User: Which surface does this nanobody cover on its target, a putative acetyltransferase from Tropicimonas?

Target: MSAAQIRRGDPREPGATALLRASQEIMHASSPPEARNYLPIDKLVAPEIHFFVAEVGEDAQGCVALAERDGYGEVKSMFVRADMRGSGLAAELLAHVEQEARQLGFPLMLLETGTELKAALRFYERSGYAYRGAFGDYTPTPWSLYMEKAL

Starting nanobody: QVQLVESGGGLVQAGGSLRLSCAASGNISKIYLMGWYRQTPGSQRELVATILWNGKDSAGNTNYVDSVKGRFTISGDNAKNTVYLQMSSLKPEDTAVYYCNLQASDKRVPRNYAYWGQGTQVTVSS

Advisor: It covers the target's long loop from Tyr131 to Trp143, neighbouring strand residues, and a helix bearing Arg122, Glu125 and Arg126. Numbering runs sequentially along each chain, without an antibody scheme. All structures and outcomes here are computed predictions, unconfirmed by experiment.

User: Each round modifies the parent, the best design so far. Is Q103I/A104W/K107Q/N112R, in CDR3, predicted to bind less well?

Advisor: Yes, far weaker binding is predicted. In the parent, Gln103 rests against the target's Arg132, while Lys107 and Asn112 hydrogen-bond to the target loop's backbone. The variant finds no reliable placement, and the four replacements cannot be judged separately.

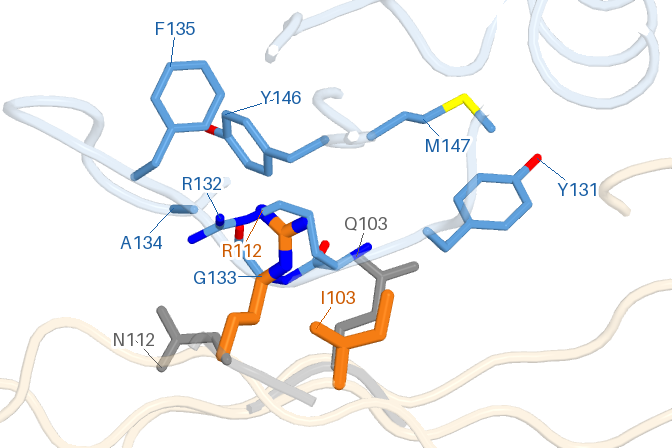
N112R and Q103I overlaid on the parent's pose near target Arg132 and Ala134, with old side chains gray, new ones orange and target residues blue. Only one of the repeated predictions is pictured each time, with dashes for its possible hydrogen bonds; a bond that most other predictions lack is treated as absent in the text.

User: Assume Q103G alone is introduced. Is binding predicted to drop?

Advisor: Yes, sharply, and the model cannot settle on a complex. Glycine removes the side chain lying against target Arg132 and may also loosen the base of CDR3.

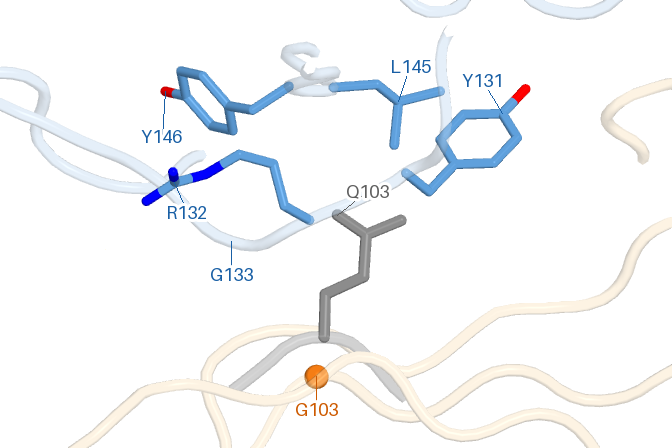
Q103G overlaid on the parent's pose near target Tyr131, Arg132 and Gly133.

User: Where does T50L, in CDR2, land relative to the parent?

Advisor: Above it in predicted binding, so it becomes the parent. Thr50 touches target Pro142 and hydrogen-bonds to its backbone. Leucine gives up that bond but keeps the packing and reaches target Leu145, suggesting that this spot rewards nonpolar contact. Elsewhere, the binder's Ser105 gains contact with Pro140, and its Asn63 loses a hydrogen bond to Trp143.

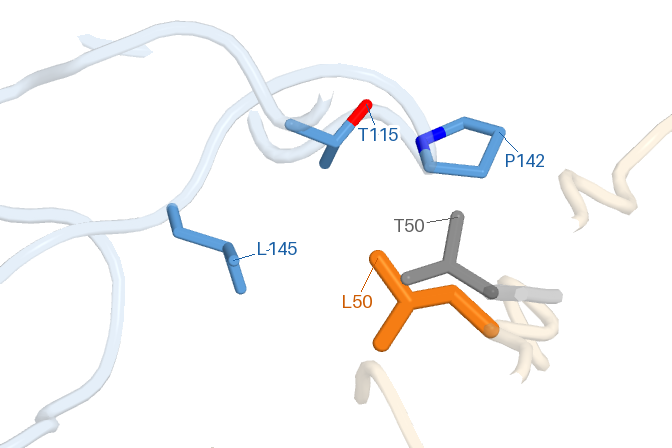
T50L beside target Thr115, Pro142 and Leu145.

User: Is the interaction likely to be reinforced by L52I, also in CDR2?

Advisor: No, it is likely undermined. Leu52 lies against target Pro140 and Pro142. Isoleucine keeps both and adds Thr141, so the contacts alone don't explain the decline.

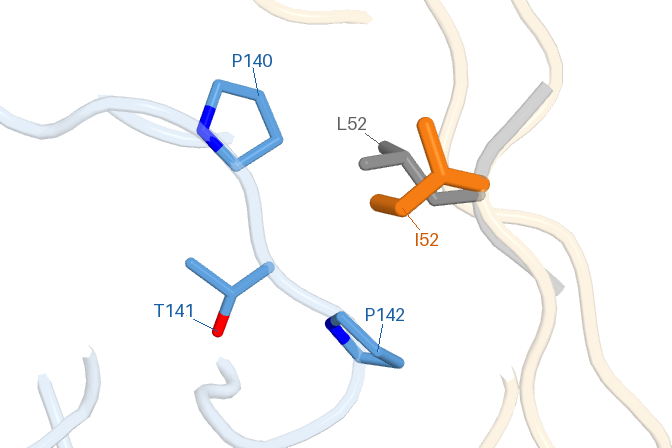
L52I beside target Pro140, Thr141 and Pro142.

User: Should one expect L52N/Q103N/V109F/R111Y to bind less well?

Advisor: Yes, much less well is the expectation, with no dependable binding geometry. The replacements make the proline-facing position 52 polar, shorten Gln103, enlarge Val109 beside target Tyr72 and Leu110, and remove Arg111's charge. Any of these could contribute.

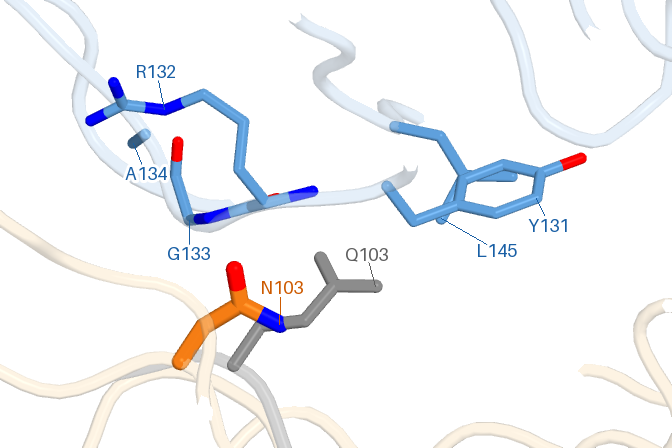
Q103N near target Tyr131, Arg132 and Gly133.

User: With L52V, is binding predicted to fall?

Advisor: Yes, it is predicted to fall. Valine touches target Thr141 and Pro142 but misses Pro140, and the binder's Leu33 loses its packing on Pro142. Valine and isoleucine both branch next to the backbone, which may suit these prolines less than leucine's shape does.

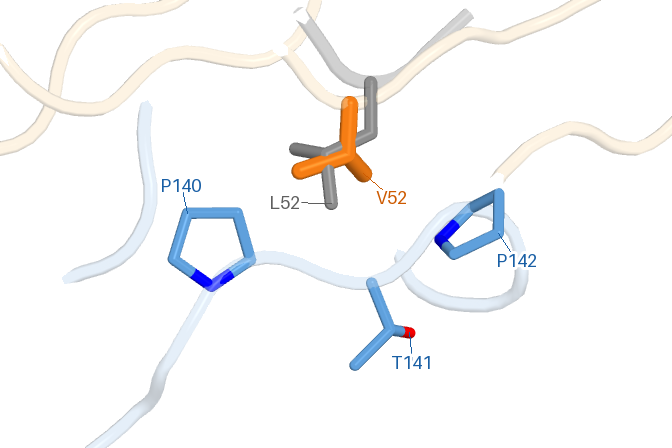
L52V beside target Pro140, Thr141 and Pro142.

User: How does L50I/A104F/D106P/R111K compare with the parent?

Advisor: It is predicted to land far below. Ile50 keeps target Pro142 but loses Leu145, while the three new CDR3 residues only graze the target, like their predecessors. The binder's Asn112 gains Arg132, but its Leu33 and Leu52 both slip off Pro142. Poorer coverage of that nonpolar patch is a plausible cause, though no single replacement can be blamed.

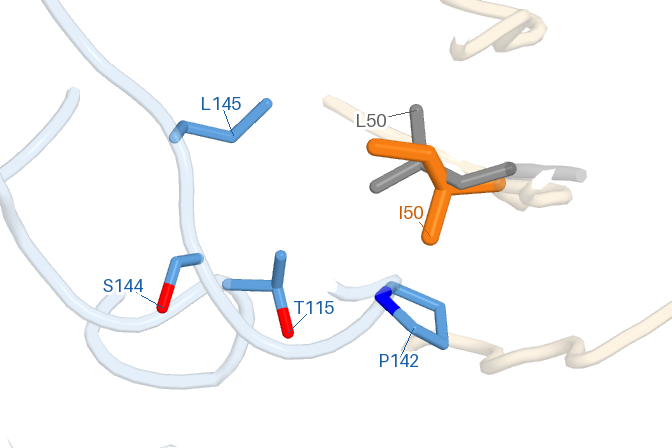
L50I near target Pro142 and Leu145.

User: Is Q103Y likely to strengthen the interaction?

Advisor: No, it likely weakens it greatly. The nanobody is modelled in a different pose, with Tyr103 against target Pro14, Thr17, Ala18 and Arg21. The ring may not fit where glutamine meets Arg132.

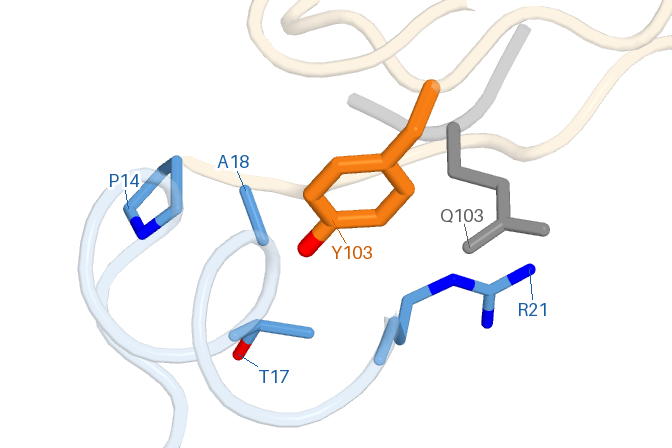
Q103Y near target Pro14, Thr17, Ala18 and Arg21, with the old binder overlaid on the new pose.

User: Would one anticipate a loss of binding from L33M, in CDR1?

Advisor: Yes, a large loss is anticipated. The parent's Leu33 sits against target Pro142, whereas the variant has no convincing pose. Methionine is also nonpolar, and the contacts offer no clear explanation.

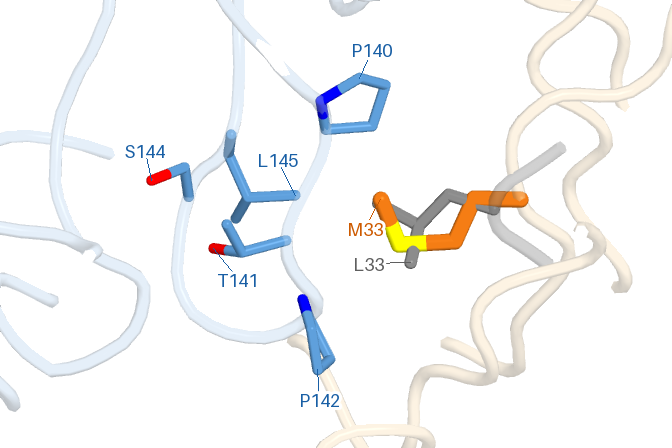
L33M near target Pro140, Thr141 and Pro142.

User: Suppose D106F is made. Does predicted binding drop?

Advisor: Yes, steeply. Asp106 only brushes target Arg132, Ala134 and Phe135. Phenylalanine finds no consistent partner, and the binder's Ser105 loses Pro140. Perhaps aspartate helps shape CDR3, or the ring is simply left exposed.

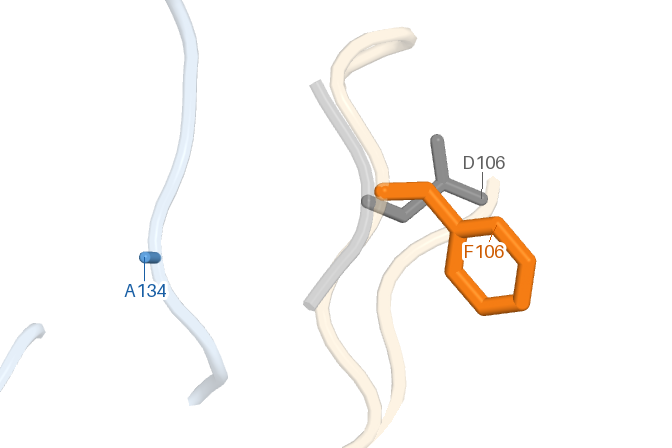
D106F near target Ala134.

User: Where does L50E/S105T/D106V/R111S fall?

Advisor: Far below the parent in the prediction, with no trustworthy placement. Glutamate puts a charge where Leu50 meets target Pro142 and Leu145, which could be costly. However, Ser105's contact with Pro140 and the two peripheral CDR3 positions are altered too, so the cause stays open.

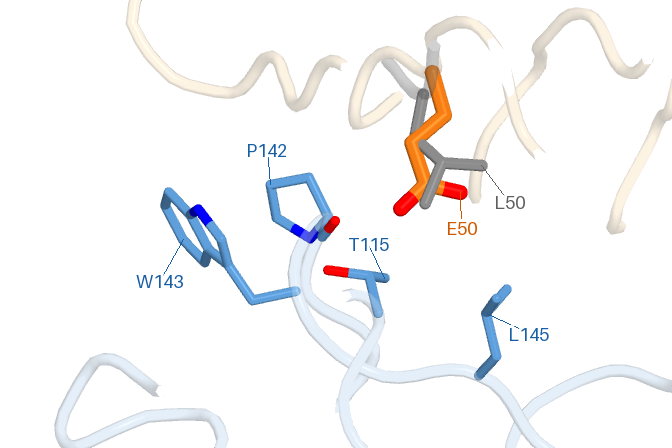
L50E overlaid on the parent's pose near target Pro142 and Leu145.

User: Is the interaction likely to be reinforced by A104P?

Advisor: Yes, it is likely reinforced, and this becomes the parent. Like alanine, proline only skims target Gly133 and Ala134. The changes lie elsewhere: the binder's Lys107 now meets Phe135 and its Tyr113 meets Ala130 and Glu148, while Ser105 leaves Pro140. Proline restricts the backbone, so it may hold CDR3 in a more suitable shape.

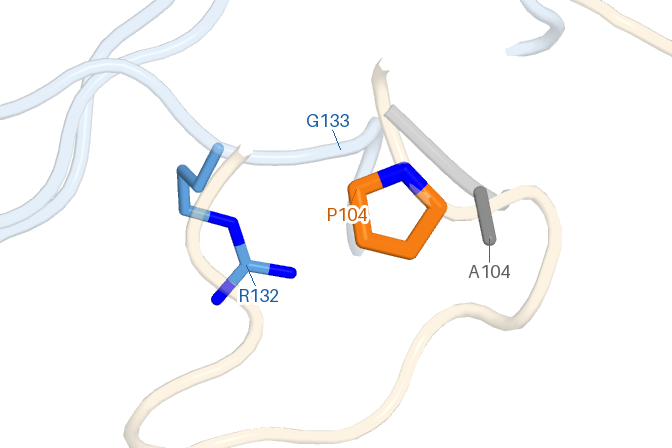
A104P near target Arg132 and Gly133.

User: Would one expect R111I to bind less well than this parent?

Advisor: Yes, weaker binding is predicted. Arg111 hydrogen-bonds through its backbone to target Glu148, which isoleucine hardly reaches. Since that bond uses the backbone, its loss suggests a shift in the loop. Removing a positive charge near the glutamate may also matter.

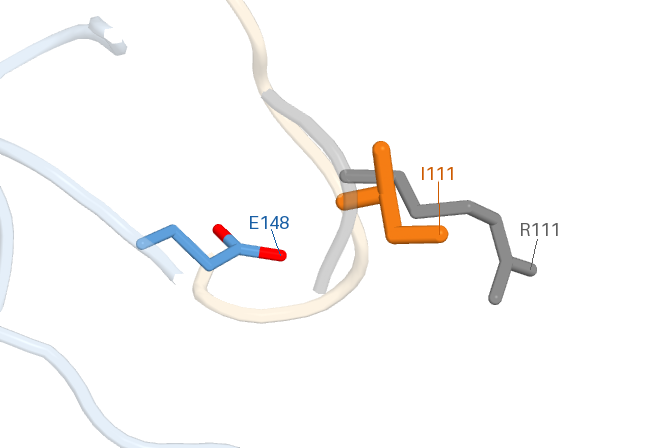
R111I near target Glu148.

User: Assume L52N/R108W/R111H/A114D is introduced. Is binding predicted to decline?

Advisor: Yes, severely, and no clear pose emerges. In the parent, Leu52 touches target Pro140, while the backbones of Arg108, Arg111 and Ala114 bond to target Arg132, Glu148 and Tyr131, respectively. Aspartate also brings a charge to where Ala114 packs against Tyr131. The individual effects cannot be separated.

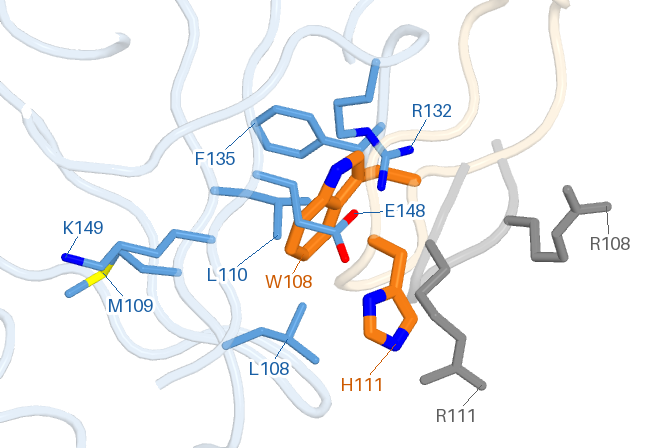
R108W and R111H overlaid on the parent's pose near target Arg132 and Glu148.

User: Where does Q103V land?

Advisor: Its predicted binding is far below the parent's, without a credible complex. Glycine, tyrosine and valine each fare badly alone here, suggesting that glutamine's slender, polar side chain particularly suits the space beside target Arg132.

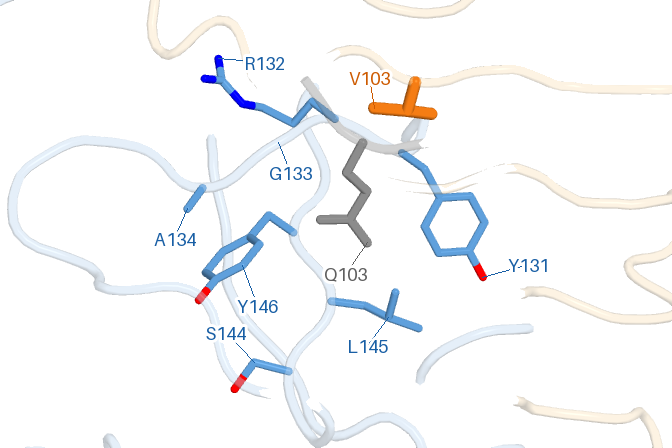
Q103V near target Tyr131, Arg132 and Gly133.

User: Is L33M/P110R/R111I/Y113P likely to strengthen the interaction?

Advisor: Yes, it is likely strengthened, and all four replacements carry forward. Met33 packs against target Pro140, Thr141 and Pro142, whereas this parent's Leu33 makes only glancing contact. Ile111 takes over target Leu108 from Pro110, and Arg110 bonds through its backbone to Arg132. Pro113 keeps Tyr113's contact with Glu148 but not Ala130, and the backbone bond to Glu148 passes from binder position 111 to Asn112.

CDR3 appears to settle into a new arrangement. L33M and R111I each lower predicted binding alone, so their effects seem to depend on the surrounding sequence, and no one replacement earns the credit.

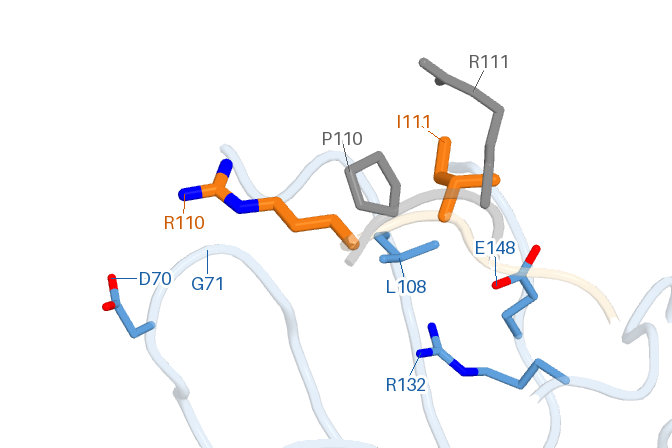
P110R and R111I near target Leu108, Arg132 and Glu148.

User: Is R108V expected to bind less well than the new parent?

Advisor: No, comparable binding is predicted, and the parent stays. Neither side chain makes lasting contact with the target, which probably explains the tolerance. The binder's Val109 gains Tyr72, while Met33 loses Pro140, Lys107 loses Ala134 and Asn112 loses a backbone bond to Gly133.

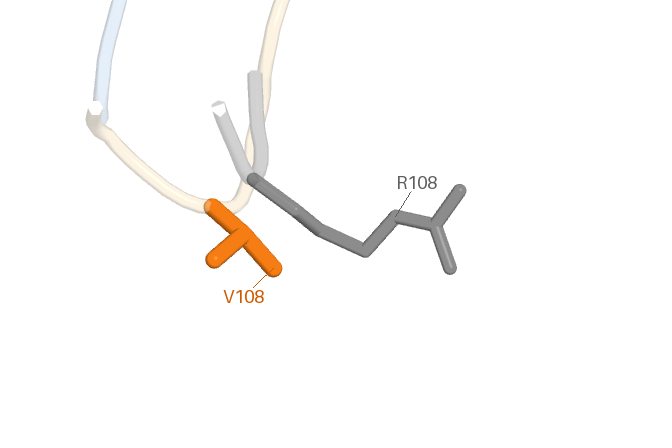
R108V, with no target residue close enough to be drawn.

User: Which design comes out best overall?

Advisor: The one carrying L33M/T50L/A104P/P110R/R111I/Y113P. It is predicted to bind far better than the start, with a confidently modelled interface.

Final nanobody: QVQLVESGGGLVQAGGSLRLSCAASGNISKIYMMGWYRQTPGSQRELVALILWNGKDSAGNTNYVDSVKGRFTISGDNAKNTVYLQMSSLKPEDTAVYYCNLQPSDKRVRINPAYWGQGTQVTVSS

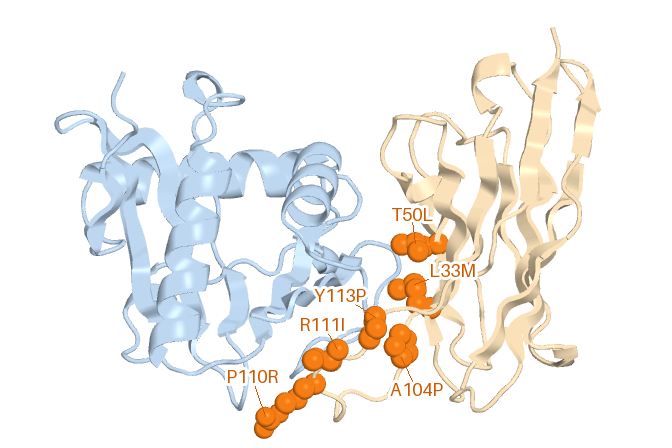
The whole final complex, with the target pale blue, the binder pale orange and side chains that differ from the start as orange spheres.

User: What does this target want from a binder?

Advisor: The predictions favor nonpolar coverage of the target's Pro140, Pro142 and Leu145, using leucines at binder positions 50 and 52, joined by Met33 when CDR3 has its final sequence. They favor Gln103 against target Arg132 and Pro104 beside it, probably for loop shape. In the best model, the backbone of binder residues 110, 112 and 114 bonds to target Tyr131 through Gly133 and to Glu148, while Ile111 covers target Leu108.

The framework contacts go untested but persist: binder Tyr37 and Trp116 lie against Tyr131, Gln44 bonds to Arg122 and Arg126, and Arg45 pairs with Glu125. Binder position 108 tolerates valine. The predictions argue against isoleucine or valine at 52, replacing Gln103, phenylalanine at 106, and introducing Met33 or Ile111 in isolation.